# Reading a nanobody's interface with a bacterial DUF2914 protein

The starting design is a 120-residue nanobody (VHH) that sits across the strands and adjoining loops of a bacterial DUF2914 domain-containing protein, using all three CDRs and part of its framework. Every structure and binding verdict here is computed rather than measured.

Target sequence: MRVEEIGEAVEVIALFHSGRLSPLKFRWRENVYRVMRIQGGWTTDEGLTRYHHFAVVAEGPDVYELSYNERGHDWRIEKVSLVG

Starting binder: EVQLVESGGGLVQAGGSLRLSCAASGFISSNDIFYWYRQAPGKEREWVAAILSDGGTMYADSVKGRFTISRDNSKNTVYLQMNSLKPEDTAVYYCNVLKFGPPGPITNYWGQGTQVTVSS

Backbone model:
Amino acid sequence: MRVEEIGEAVEVIALFHSGRLSPLKFRWRENVYRVMRIQGGWTTDEGLTRYHHFAVVAEGPDVYELSYNERGHDWRIEKVSLVG
Amino acid sequence: EVQLVESGGGLVQAGGSLRLSCAASGFISSNDIFYWYRQAPGKEREWVAAILSDGGTMYADSVKGRFTISRDNSKNTVYLQMNSLKPEDTAVYYCNVLKFGPPGPITNYWGQGTQVTVSS
């Protein structure tokens, strides 16, 4: 398992449903990833800006950490955990 | 801090079965993801199986249908049931846990490994 810091902007299709935000797909470095499972979520604050973080799994056992900037409405990929 | 201890390895004849255990101590959450890896002599460590936070399981193609990962949250223990063992399954098997937060970096912990030897 390798955990790598990325910190890049990504495009995300997300759902707001019943007061809950859920990423559905994201595009990173020309690849499209369909979120198959959300493994966990948490929030962080930087000054007055809140970020929503999601640990997600696509089609393999790798884990992707996405963050949503509540103020700017933009998404980043912060970390990846690679099995292979 | 988390510690993982694998057990249940040993010598078994081809076609036999073994059950590996990974006992976790320290702070473990139901959201943590557990992996089994193995490393054969002279080879790179390779992923074998995963059990996700929602209980979903995934397997490497080389072990699908023969190996089963499971988790007992009451004992903080993860298992690998290995059936129809082959000589190519000979390796040191490692448990790994991937943890998420509290708010902060994703991190992981490794066990010391347990030797599995499959004789023909």

Numbering runs sequentially along each chain, without an antibody scheme. The binder's Tyr35, Tyr37, Trp47 and Trp110 cover a patch formed by target Met1, Pro61 and Val83. CDR2 meets target Arg37, Gln39 and Val57, while CDR3 reaches across the strands to Ala55, Val63 and Lys79. Each round makes one change to the parent, meaning the best design so far.

## CDR3 and the target's two ends

Round 1 is Asn108His, at a CDR3 position resting against target Met1. The predicted effect on affinity is detrimental, so Asn108 stays. Histidine keeps that contact and adds a hydrogen bond to target Ser81, but binder Leu98 loses its hold on both Met1 and Ser81. The new bond may not repay the lost packing.

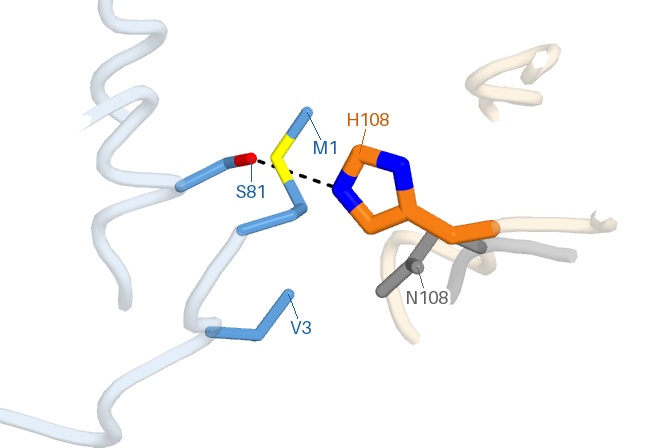
Asn108His near target Met1, Val3 and Ser81, with the old side chain gray, the new one orange and target residues blue. Throughout, dashed lines are the polar contacts of just the one model drawn; some don't hold up in repeat predictions, and the text doesn't count them.

Round 2, Gly104Lys, changes a CDR3 residue with no consistent target contact. Relative to the parent, it is predicted to bind better, and it is carried forward. Lysine finds no steady partner either, and binder Leu52 loses contact with target Arg37, so the contacts don't explain the gain. Replacing a flexible glycine might restrain the loop.

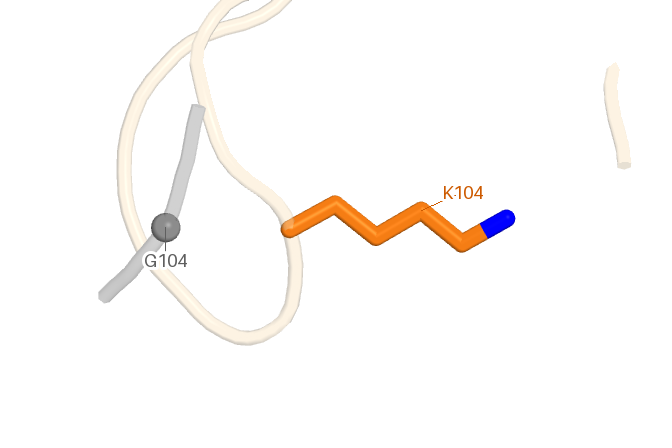
Gly104Lys, with the old binder overlaid on the new pose and no target residue near enough to draw.

Round 3 is Pro105Ser, next door, where the proline only grazes target Lys79. So here's the deal with this variant: it is predicted to bind better, and it becomes the parent. Serine hydrogen-bonds to target Glu65 and lies against Lys79, while the backbone of binder Lys104 gains a hydrogen bond to Lys79. A small hydroxyl side chain plausibly suits this charged patch better than proline, which cannot donate a hydrogen bond.

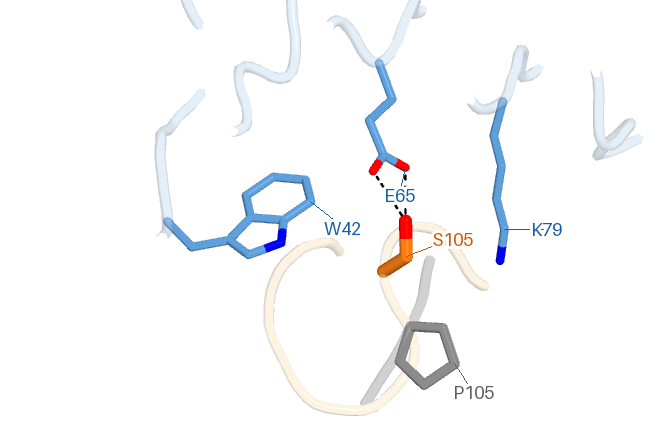
Pro105Ser with target Trp42, Glu65 and Lys79.

## Around target Gln39 and Trp42

Round 4 is Leu52Asp in CDR2, where leucine leans on target Val57. The modelled effect on affinity is strongly detrimental, and the change is dropped. Aspartate only brushes target Arg37 and Gln39, forming no salt bridge. Binder Ser53 loses hydrogen bonds to Gln39, and binder Phe100 trades target Trp42 for Val63. A charge on this hydrophobic spot likely unsettles the neighbouring contacts.

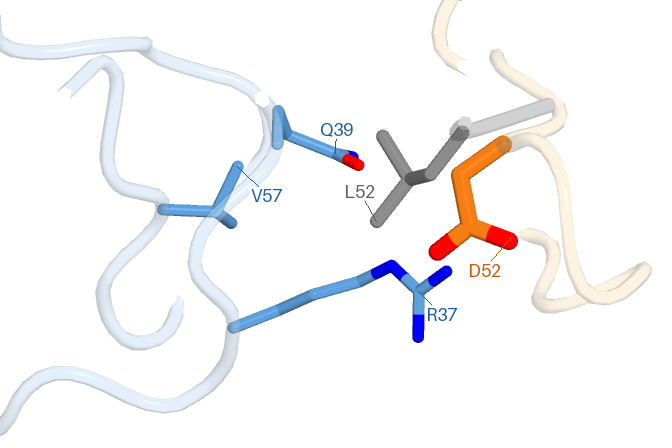
Leu52Asp with target Arg37, Gln39 and Val57.

Round 5, Phe100Val, replaces a CDR3 ring that touches target Gln39, Trp42 and Ala55. It is expected to bind about as well as the parent, which keeps Phe100. Valine retains only Ala55. Elsewhere, binder Ile106 picks up target Val80, and binder Tyr37 loses its hydrogen bond to the backbone of target Met1. The ring's extra reach seems dispensable.

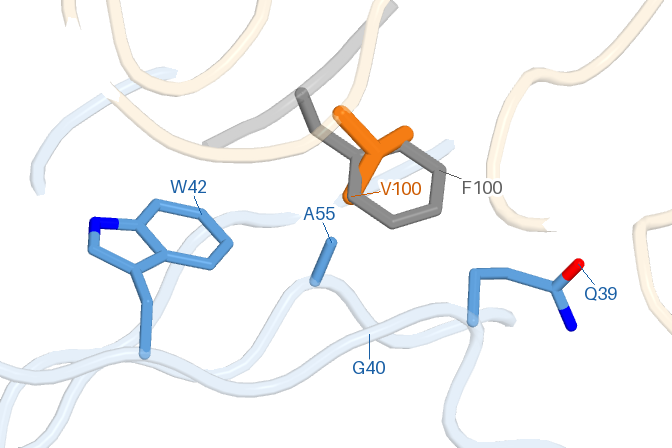
Phe100Val with target Gln39, Gly40, Trp42 and Ala55.

Round 6 is Gly101Tyr, at a CDR3 glycine that just skims target Trp42. This variant is predicted to bind far worse, so glycine stays. Tyrosine makes no lasting contact, and the backbone of binder Lys104 loses its bond to target Lys79. The loop may need glycine's small size or its unusual backbone angles.

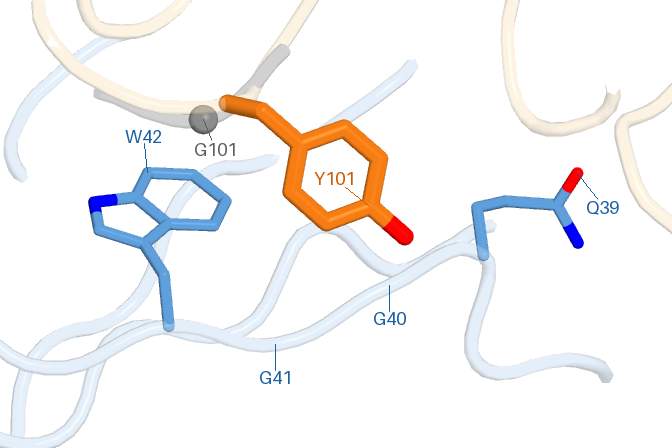
Gly101Tyr with target Gln39, Gly40, Gly41 and Trp42.

Round 7 is Ser53Gly in CDR2, where serine hydrogen-bonds to target Gln39 through both side chain and backbone. Essentially no effect on affinity is expected, and the parent stands. Glycine hardly reaches Gln39, but binder Asn31 now settles against it, which may compensate. Binder Phe100 also gains target Val63, while binder Ile106 loses target Lys79.

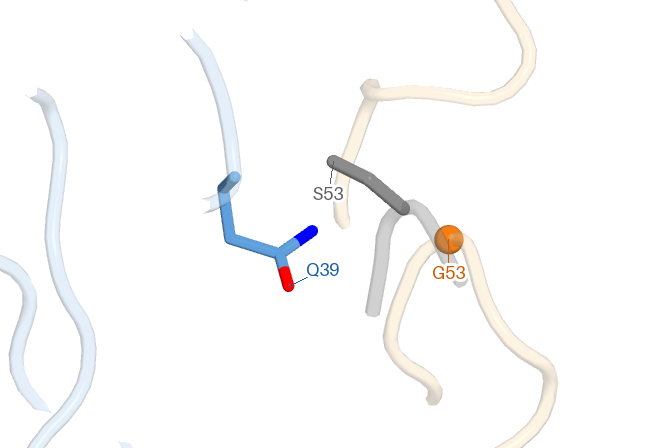
Ser53Gly beside target Gln39.

Round 8, Pro102His, replaces a CDR3 proline lying against target Trp42. Compared with the parent, it is predicted to bind about the same, and it isn't kept. Histidine has no stable contact, but the loop finds other partners. Binder Lys104 swaps its backbone bond from target Lys79 to Trp42 and touches Thr44, while binder Ile106 gains a backbone bond to target Glu65 and loses Val3. Binder Tyr37's bond to target Met1 also goes. The gains and losses apparently cancel.

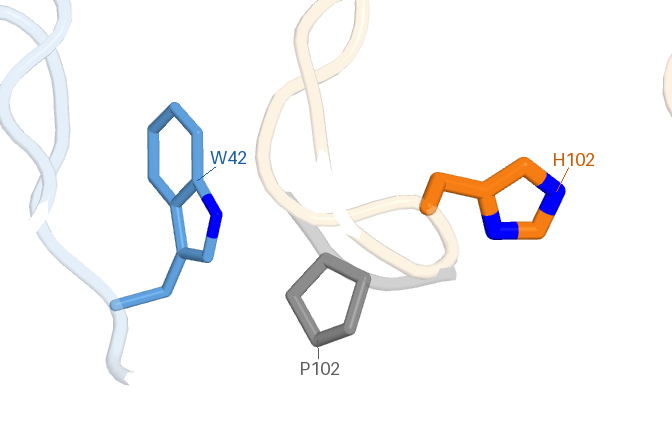
Pro102His beside target Trp42.

Round 9 is Gly101Phe, back at the glycine that skims target Trp42. Here's the deal with this one: it is modelled to bind far worse and is discarded. The ring does rest against Trp42, yet binder Lys104 again loses its backbone bond to target Lys79. Pro102His lost that bond without a penalty, so a strained loop seems a likelier cause than the missing bond alone.

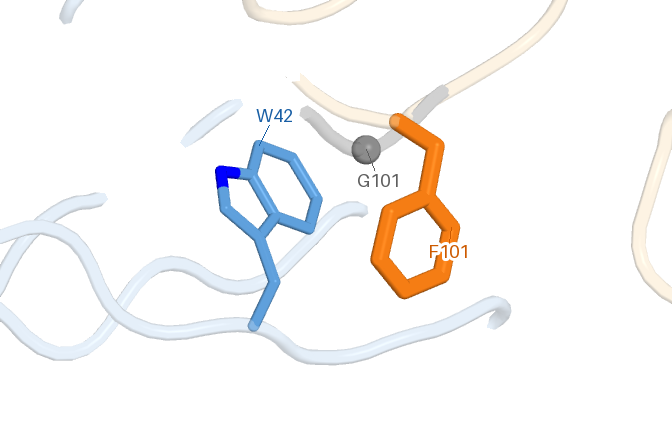
Gly101Phe beside target Trp42.

## CDR1 on target Met1, Pro61 and Val83

Round 10 is Tyr35Leu. This CDR1 tyrosine nestles against target Met1 and Val83 and hydrogen-bonds to the backbone of Pro61. The computed effect on affinity is strongly detrimental, so Tyr35 remains. The variant cannot be placed reliably on the target, which leaves no new contacts to interpret. It does suggest that being hydrophobic isn't enough here.

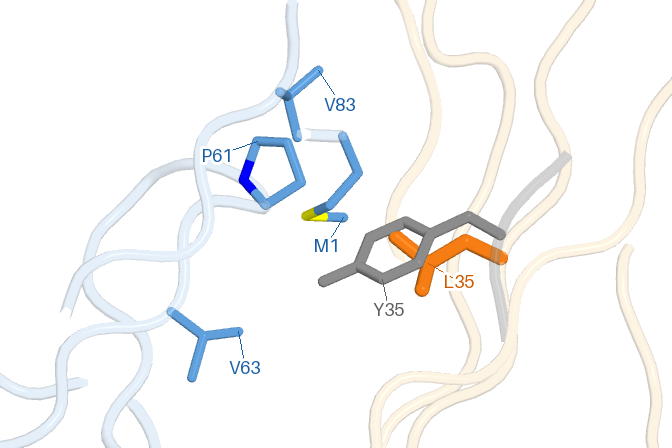
Tyr35Leu with target Met1, Pro61, Val63 and Val83.

Round 11, Tyr35Asp, puts a short acid in that same spot among target Met1, Pro61 and Val83. Relative to the parent, it is predicted to bind far worse, and it is dropped. Aspartate scarcely reaches Met1, binder Tyr37 loses Val83, and binder Asn108 exchanges its packing against Met1 for a bond to that residue's backbone. Tyrosine likely fits because it supplies both a broad ring and a well-placed hydroxyl, though neither variant separates those roles.

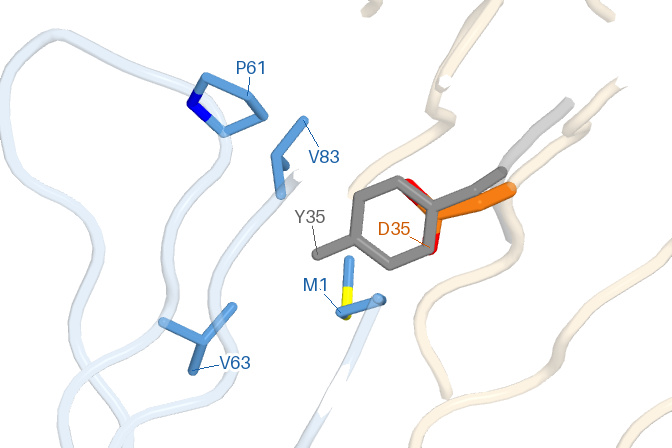
Tyr35Asp with target Met1, Pro61, Val63 and Val83.

## CDR3 and CDR2 across the strands

Round 12 is Lys104Gln, where lysine engages target Lys79 only through its backbone. This variant is expected to bind about the same, so Lys104 is retained. Glutamine makes the same backbone bond. The earlier gain at this position therefore probably owes more to replacing glycine than to adding positive charge.

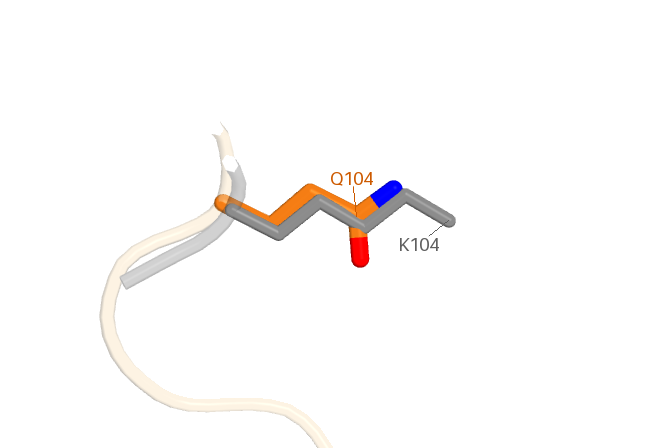
Lys104Gln, with no target residue near enough to draw.

Round 13, Asn108Ser, shortens the residue resting against target Met1. No real effect on affinity is predicted, and the parent is unchanged. Serine only grazes target Met1 and Val3, while binder Phe100 gains target Val63. Asparagine's own contact seems to matter little, which fits the idea that the larger histidine disturbed its neighbours.

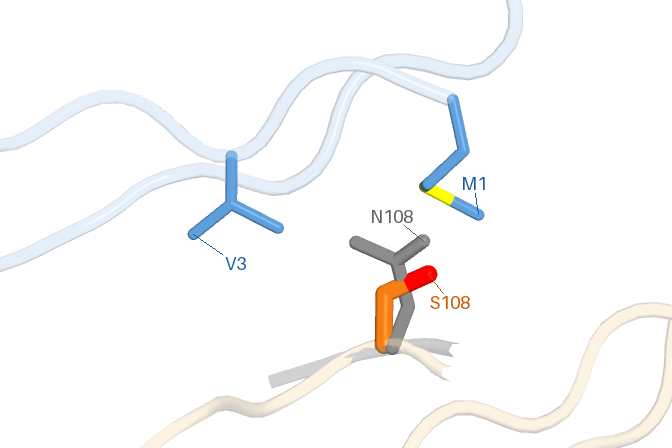
Asn108Ser with target Met1 and Val3.

Round 14 is Gly101Pro, at the glycine in light contact with target Trp42. It is modelled to bind far worse than the parent and is set aside. Proline touches Trp42 just as lightly. Binder Lys104 shifts its backbone bond from target Lys79 to Trp42, and binder Ile106 gains one to target Glu65 while losing Val3. Similar shifts were tolerated in Pro102His, so the contacts alone don't explain this. Proline and both aromatics may interfere with a turn that glycine makes easily.

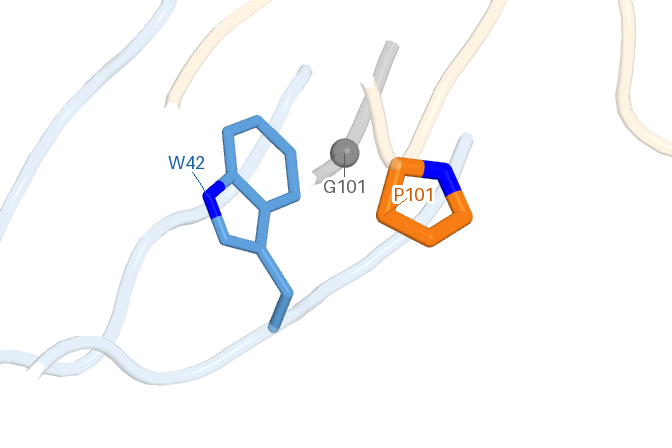
Gly101Pro beside target Trp42.

Round 15, Leu52Trp, enlarges the CDR2 residue that leans on target Val57. The deal here is that predicted binding stays about the same, so leucine remains. Tryptophan keeps Val57 and adds target Arg37 and Pro61, and binder Phe100 gains target Val63. Taken with Leu52Asp, this suggests that hydrophobic cover matters and extra bulk adds little.

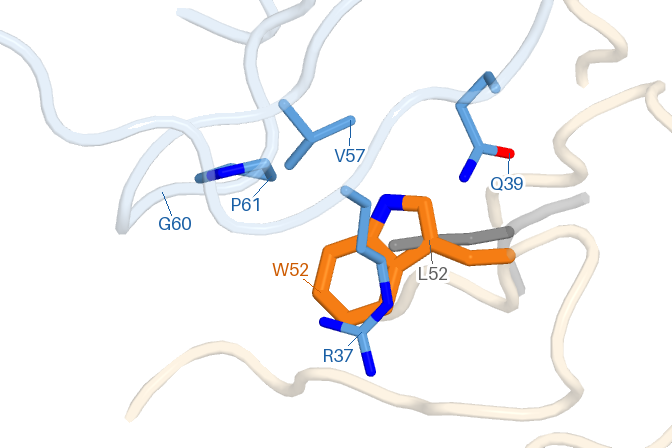
Leu52Trp with target Arg37, Gln39, Val57, Gly60 and Pro61.

Round 16 is Ile106Leu in CDR3, where isoleucine contacts target Val3, Glu65 and Lys79. The predicted effect on affinity is beneficial, and the change is kept. Leucine holds Glu65 and Lys79 but trades Val3 for target Val80, and the backbone bond to Lys79 passes from binder Lys104 to Ser105. Moving the side chain's branch farther from the backbone may let the loop sit more comfortably on this strand.

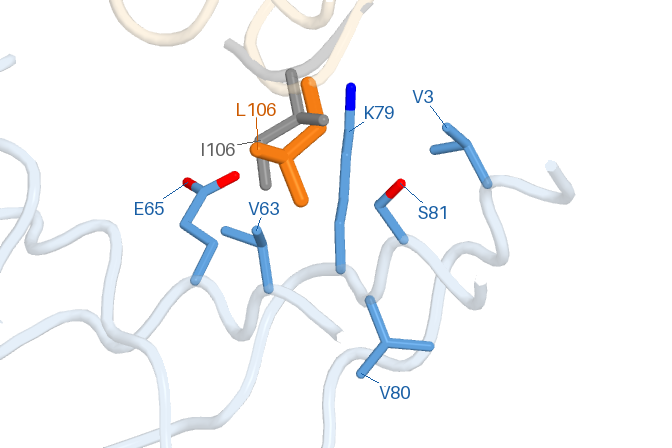
Ile106Leu with target Val3, Val63, Glu65, Lys79, Val80 and Ser81.

## The whole interface

The best design overall is Gly104Lys/Pro105Ser/Ile106Leu. It is predicted to bind far better than the starting design, and its interface is modelled with confidence.

Final binder: EVQLVESGGGLVQAGGSLRLSCAASGFISSNDIFYWYRQAPGKEREWVAAILSDGGTMYADSVKGRFTISRDNSKNTVYLQMNSLKPEDTAVYYCNVLKFGPPKSLTNYWGQGTQVTVSS

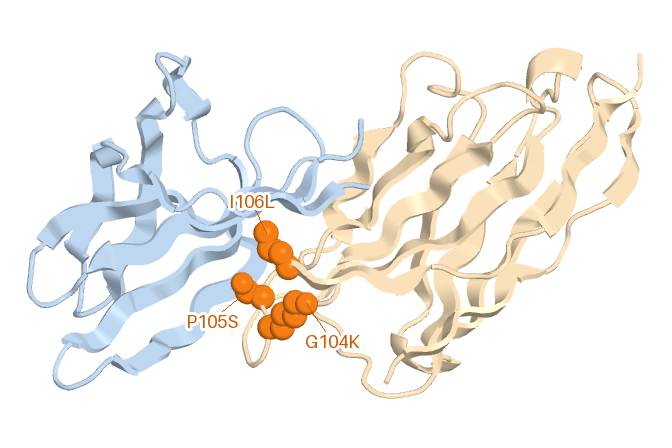
The final complex, with the target pale blue, the binder pale orange and the Gly104Lys/Pro105Ser/Ile106Leu side chains as orange spheres.

So what does this target want? The predictions favor tyrosine at binder position 35, against target Met1, Pro61 and Val83 and flanked by the framework aromatics. They also favor a hydrophobic residue at binder position 52 over target Val57, and glycine at binder position 101, although small replacements such as alanine went untested. The framework contacts and the salt bridge from binder Asp54 to target Arg37 appear in the final model, but no change probed them directly.

The predicted gains lie in CDR3, facing target Glu65, Lys79 and Val80. There the models prefer a binder with lysine or glutamine over glycine at 104, a small hydrogen-bonding serine at 105 and leucine at 106. Binder positions 53, 100 and 102 each tolerate the one substitution tried.

The predictions argue against leucine or aspartate at binder position 35, aspartate at 52, tyrosine, phenylalanine or proline at 101, and histidine at 108. Added contacts alone don't reliably improve predicted binding, so the favored approach is to keep the hydrophobic patches covered and preserve the CDR3 turn while adjusting the fit around target Glu65 and Lys79.